The target was a helix-turn-helix transcriptional regulator from Burkholderiales.

Target sequence: MLREERKKLRNEPPKNLTAHEYAIAIEVALKREIGASRHAVKTLCKLTNASERTVQNWLAGVRGPSAVHLILLAQNFSSVRSTIMFLSGQEGQYAVGSEIIVDLLFEAIALLTQQ

Starting minibinder: SRKERKKLVKLLKEMVIEGFEMIGKNLPPSERMGAFRKLIKIWERLKELEKEEDKDKYKEIKKKLKKALPEIKKEMPGEFQELMDEMEEIVNKS

All structures and effects on binding described here were computed predictions, best read as informed guesses rather than measurements.

With L to I at position 27 and R to M at position 45, the binder was predicted to bind less tightly than the starting design, which remained the template for further mutations. In the loop after helix 1, L27 had rested against target E99 and V102, while R45 in helix 2 had met target T113. Neither replacement kept a steady contact, and the binder shifted, losing helix 1 contacts with target L105, I109 and L112.

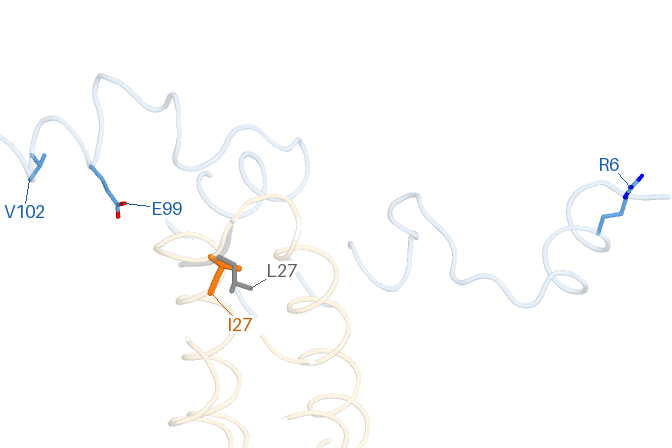
L to I at position 27, with the old side chain gray, the new one orange, and target R6, E99 and V102 blue. Only one of the repeated predictions is pictured each time, with dashes for its possible hydrogen bonds; some don't hold up in repeat predictions, and the text doesn't count them.

With E to Q at position 18, L to P at position 27 and L to W at position 65 applied, predicted binding was reduced. Neutral Q18 gave up a salt bridge to target R32, and W65 in helix 3 met target I109 instead of L112. Proline, like isoleucine, lost the contacts of L27, suggesting that leucine's shape suited this loop.

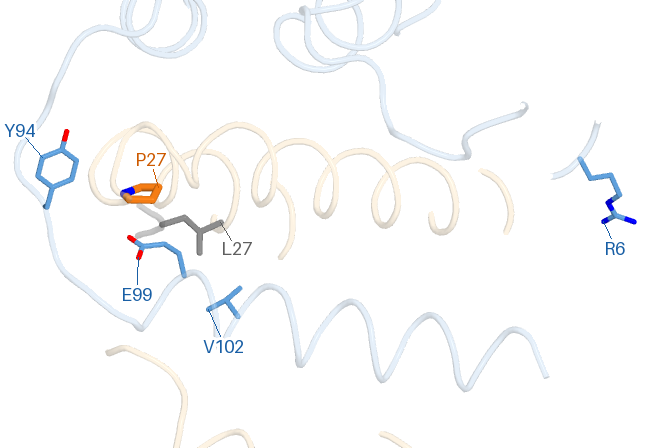
L to P at position 27, near target Y94, E99 and V102.

In the model, M to Y at position 22, K to M at position 25 and W to I at position 43 left the binder binding far less tightly. It could no longer be placed reliably. W43 in helix 2 had covered target I24, V28 and K31 and hydrogen-bonded to target E27. Isoleucine lacks both the broad ring and its NH, a plausible cause, although M22, which had touched target I101, changed too.

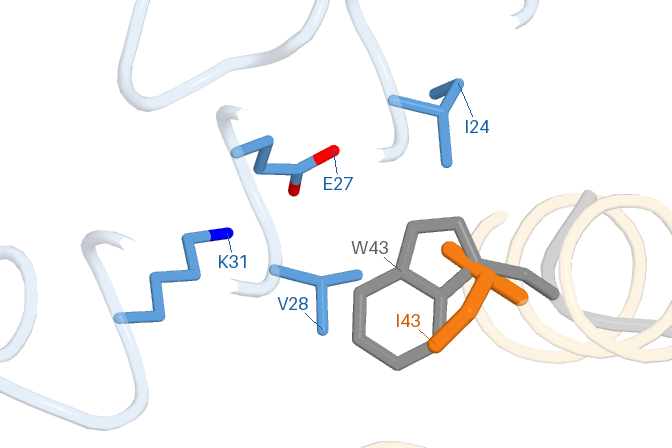
W to I at position 43, beside target I24, E27, V28 and K31.

With I to F at position 23, N to Y at position 26 and R to K at position 37, the binder was expected to hold the target much more weakly, and its position became uncertain. I23 had touched target F86, and N26 had hydrogen-bonded to target S98. R37 in helix 2 had paired with target E21 while bonding to the target backbone at P14 and N16, a network that lysine's single amine might struggle to span.

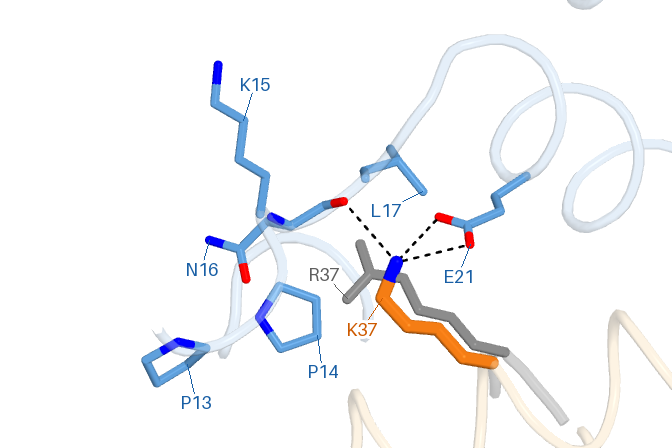
R to K at position 37, near target P14, N16 and E21.

With F to Y at position 36 and R to H at position 45 applied, computed binding fell sharply, and no dependable complex emerged. F36 in helix 2 had sat among target L17, E21, A25, F86 and L87. That mostly nonpolar pocket might have had no place for a hydroxyl, though replacing R45 beside target T113 could also have contributed.

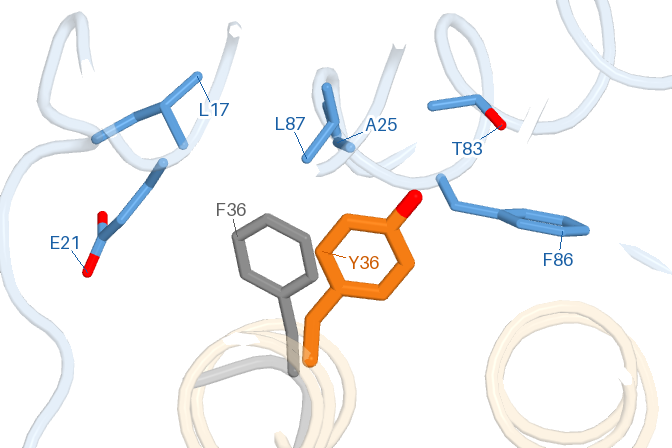
F to Y at position 36, among target L17, A25, F86 and L87.

Going by the prediction, G to N at position 24 and M to E at position 33 left the binder much weaker, with no clear placement. G24 in helix 1 had grazed target F86, and M33 in helix 2 had leaned on the same ring. Added bulk at one site or charge at the other may have suited that aromatic surface poorly.

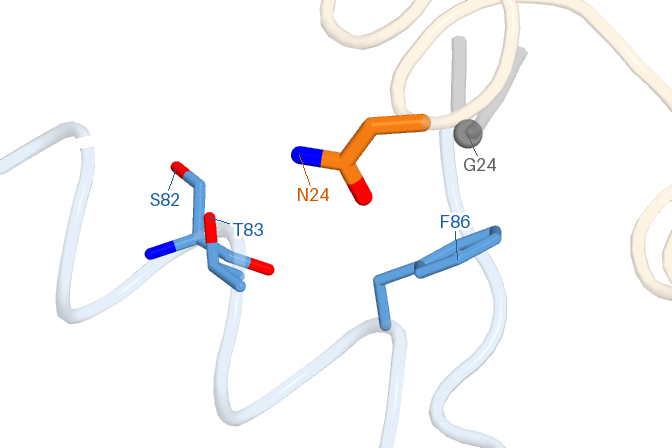
G to N at position 24, near target S82, T83 and F86.

With F to I at position 20 and E to V at position 21, the modelled binder held the target less tightly. These helix 1 positions still touched target V28 and R32 respectively, but valine could not keep glutamate's salt bridge to that arginine. Binder M33 also lost target F86 and binder F36 lost target E21, although P29 gained target G89.

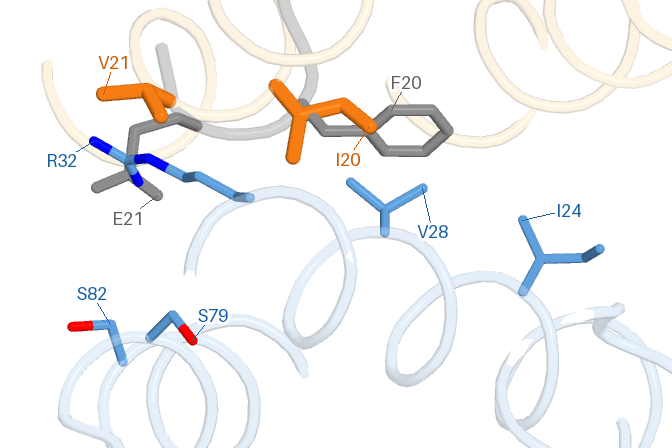
F to I at position 20 and E to V at position 21, facing target V28 and R32.

With E to D at position 21 and I to M at position 61 applied, predicted binding was enhanced, and this mutant became the template. The shorter D21 kept the salt bridge to target R32, and M61 in helix 3 still lay against target L112, while M76 lost target L105. Both mutations preserved the local chemistry, but the contacts did not explain the gain.

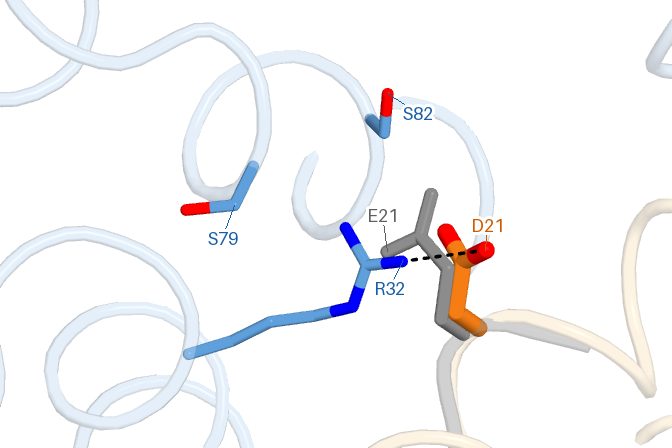
E to D at position 21, near target R32, S79 and S82.

As modelled, I to F at position 23 and A to F at position 35 left the binder far weaker than the new template, without a reliable binding mode. I23 had met target F86, and A35 in helix 2 had met target F106. Both already reached their partners, so the larger rings may have crowded the interface.

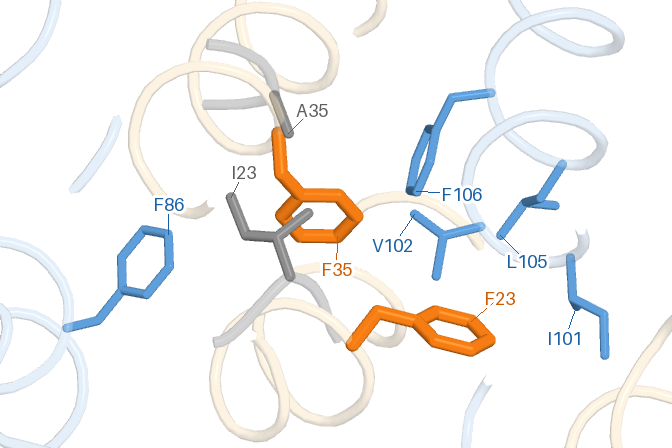
I to F at position 23 and A to F at position 35, near target F86 and F106.

With F to I at position 20 and K to M at position 38, the binder was predicted to bind much less tightly. I20 kept target V28, and M38 in helix 2 touched target R10 as well as F106. Despite new hydrogen bonds elsewhere, binder M33, F36 and L39 lost target F86, E21 and F106, respectively. The first two losses had also accompanied the earlier I20, hinting that F20 supported the neighboring helix.

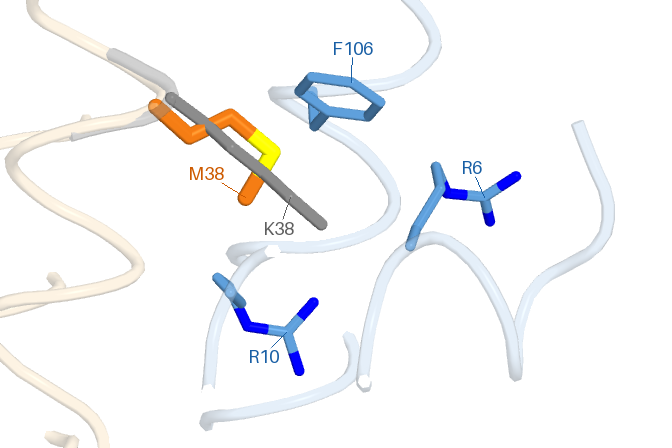
K to M at position 38, near target R6, R10 and F106.

With K to S at position 25, R to E at position 37 and E to Y at position 75 applied, expected binding was greatly reduced, and the arrangement became uncertain. K25 had shared a backbone hydrogen bond with target A95, and E75 had touched target L104. The likeliest culprit was E37, which put an acid where arginine had paired with target E21.

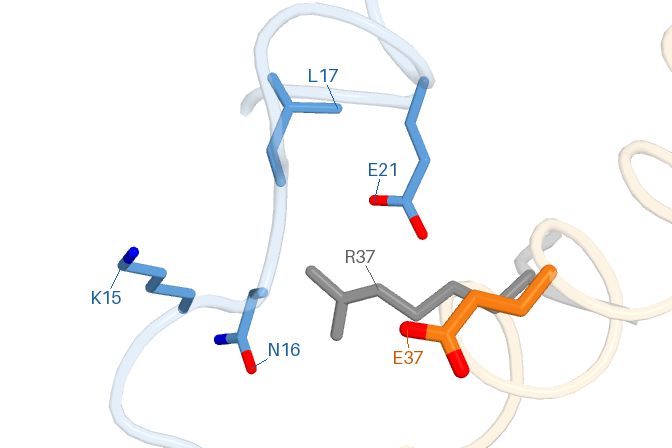
R to E at position 37, near target K15, N16 and E21.

By the computed estimate, K to N at position 25 and P to S at position 77 left the binder binding about as tightly, and the template was kept. N25 in helix 1 retained the bond to target A95, which used only backbone atoms. In the loop after helix 3, S77 lost proline's contact with target I101, apparently at little cost.

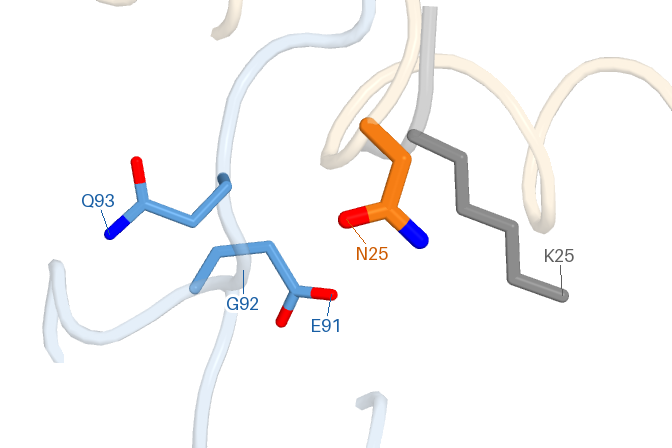
K to N at position 25, near target E91, G92 and Q93.

With I to T at position 23, G to A at position 24 and A to S at position 68, the binder was expected to bind far less tightly. T23 and A24 both touched target F86, but M33 no longer did, and S68 lost a glancing contact with target L111. Extra polarity or crowding around target F86 may have mattered, though the contact changes were small for so large a drop.

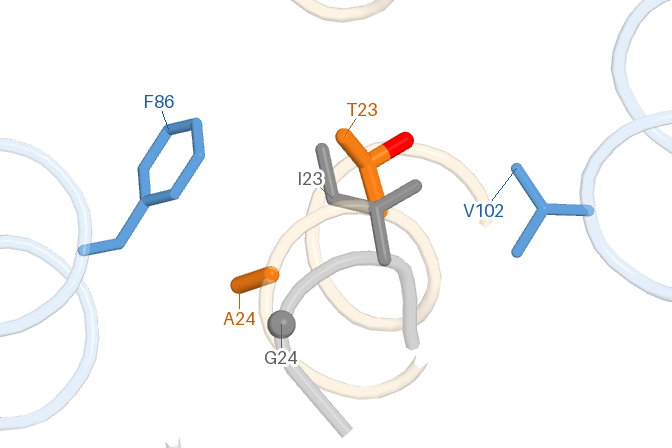
I to T at position 23 and G to A at position 24, beside target F86 and V102.

With L to K at position 12 and A to L at position 35 applied, modelled binding dropped steeply, leaving no trustworthy placement. L12 in helix 1 had lain against target L112, an unlikely partner for a charged lysine. Position 35, facing target F106, had now been enlarged in two much weaker mutants, consistent with limited room, although never alone.

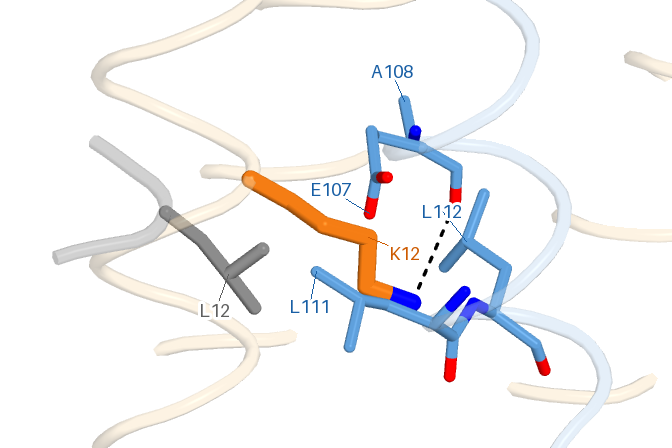
L to K at position 12, near target A108, L111 and L112.

In the prediction, F to L at position 20 and L to A at position 65 left the binder holding on much more loosely. L20 reached target V28 and F86, and A65 still touched target L112, so no lost partner explained the result. Both side chains had shrunk, perhaps leaving the interface or the binder's core underfilled.

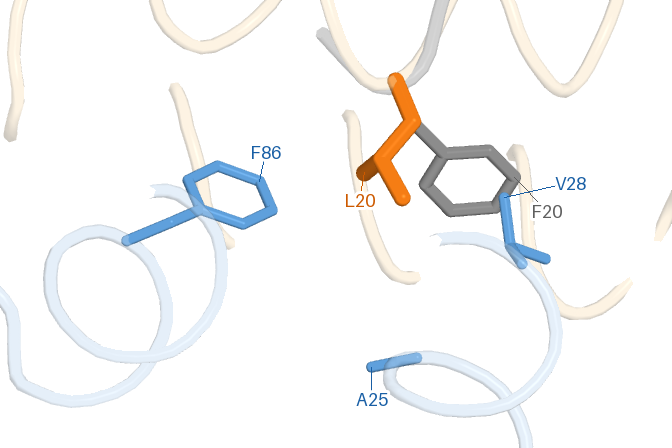
F to L at position 20, near target A25, V28 and F86.

With I to W at position 17, P to F at position 28 and K to L at position 57, the binder was predicted to bind far more weakly and could not be positioned with confidence. I17 in helix 1 had fitted against target V28 and R32, where tryptophan may have been too large. P28 and K57 had only brushed the target, though removing proline could have loosened its loop.

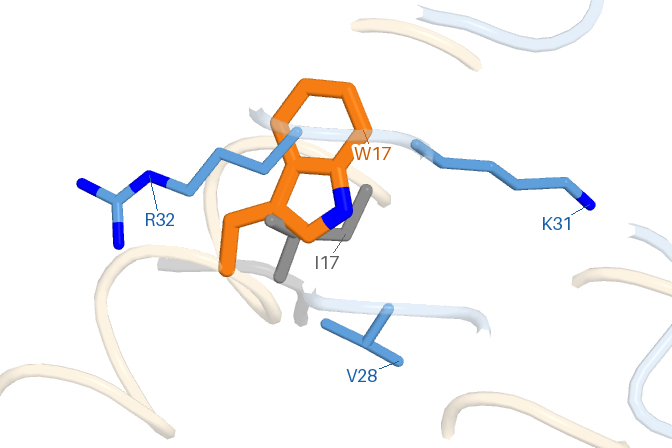
I to W at position 17, beside target V28, K31 and R32.

With E to F at position 31, K to L at position 38 and L to F at position 65 applied, computed binding was reduced. F31 in helix 2 gained target R10, L38 added target L9 to target F106, and F65 kept target L112. These extra contacts did not explain the decline, though removing an acid near the target's arginines might have been costly.

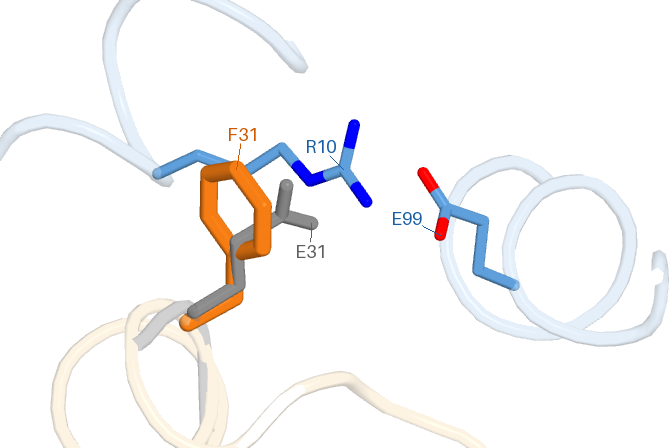
E to F at position 31, near target R10 and E99.

As modelled, L to F at position 12, N to Y at position 26 and E to K at position 75 left the binder binding more tightly, and this mutant became the template. F12 reached target I109 as well as L112. Where N26 had only skimmed the surface, Y26 settled against target A95, S98 and V102, while K75 kept target L104. The two rings plausibly covered this largely nonpolar stretch more fully, though no mutation was tested alone. The earlier poor mutant containing Y26 had therefore probably suffered from its other mutations or its different template.

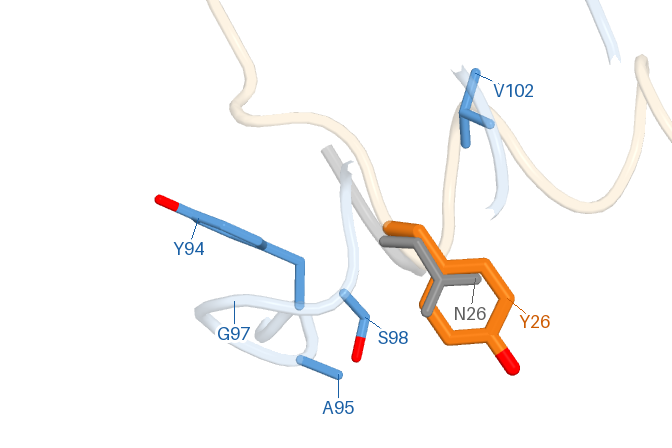
N to Y at position 26, near target A95, S98 and V102.

With R to Q at position 32 and L to H at position 39, the binder was expected to bind less tightly than this template. In helix 2, Q32 kept target F86 but lost arginine's hydrogen bond to the backbone of target E91. The more polar H39 left target F106 and only grazed target V102. Binder E31 also lost a salt bridge to target R6, and K25 its bond to target A95.

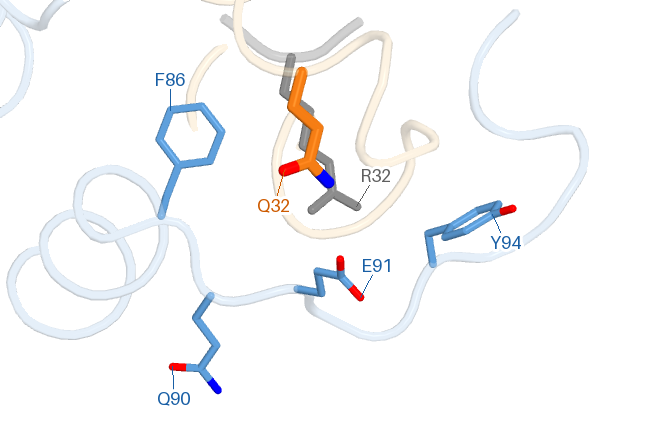
R to Q at position 32, near target F86, Q90 and E91.

The best design thus carried F12, D21, Y26, M61 and K75. It was predicted to bind far better than the starting design, with a confidently modelled interface.

Final sequence: SRKERKKLVKLFKEMVIEGFDMIGKYLPPSERMGAFRKLIKIWERLKELEKEEDKDKYKEMKKKLKKALPEIKKKMPGEFQELMDEMEEIVNKS

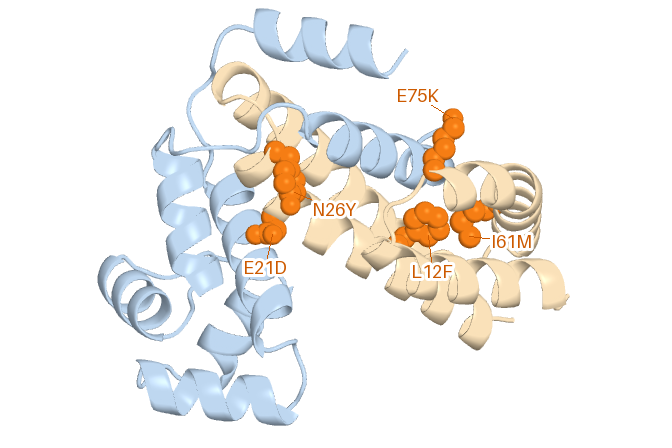
The final complex, with the target pale blue, the binder pale orange and the side chains that differ from the start as orange spheres.

Overall, the predictions favored a closely fitted hydrophobic interface. Binder F20, F36 and W43 laid aromatic rings on the patch around target I24, A25, V28 and F86, with nonpolar I23 and M33 and tiny G24 alongside. Along the target helix from S98 to L112, the favored set was aromatic at binder positions 12 and 26, leucine at 27, 39 and 65, methionine at 61 and alanine at 35. Complementary charges lined the edges: binder acids at 18 and 21 for target R32, an acid at 31 for target R6 and R10, and arginine at 37 for target E21 and the nearby backbone. Binder positions 25 and 77 seemed more forgiving.

The predictions disfavored mutants that put polar groups into the nonpolar contacts, removed those salt bridges, trimmed the rings at 20 or 43, or added bulk at 17, 23, 24 or 35. Since every mutant combined mutations, these preferences remained inferences, but matching shape and charge appeared to matter more than simply adding contacts.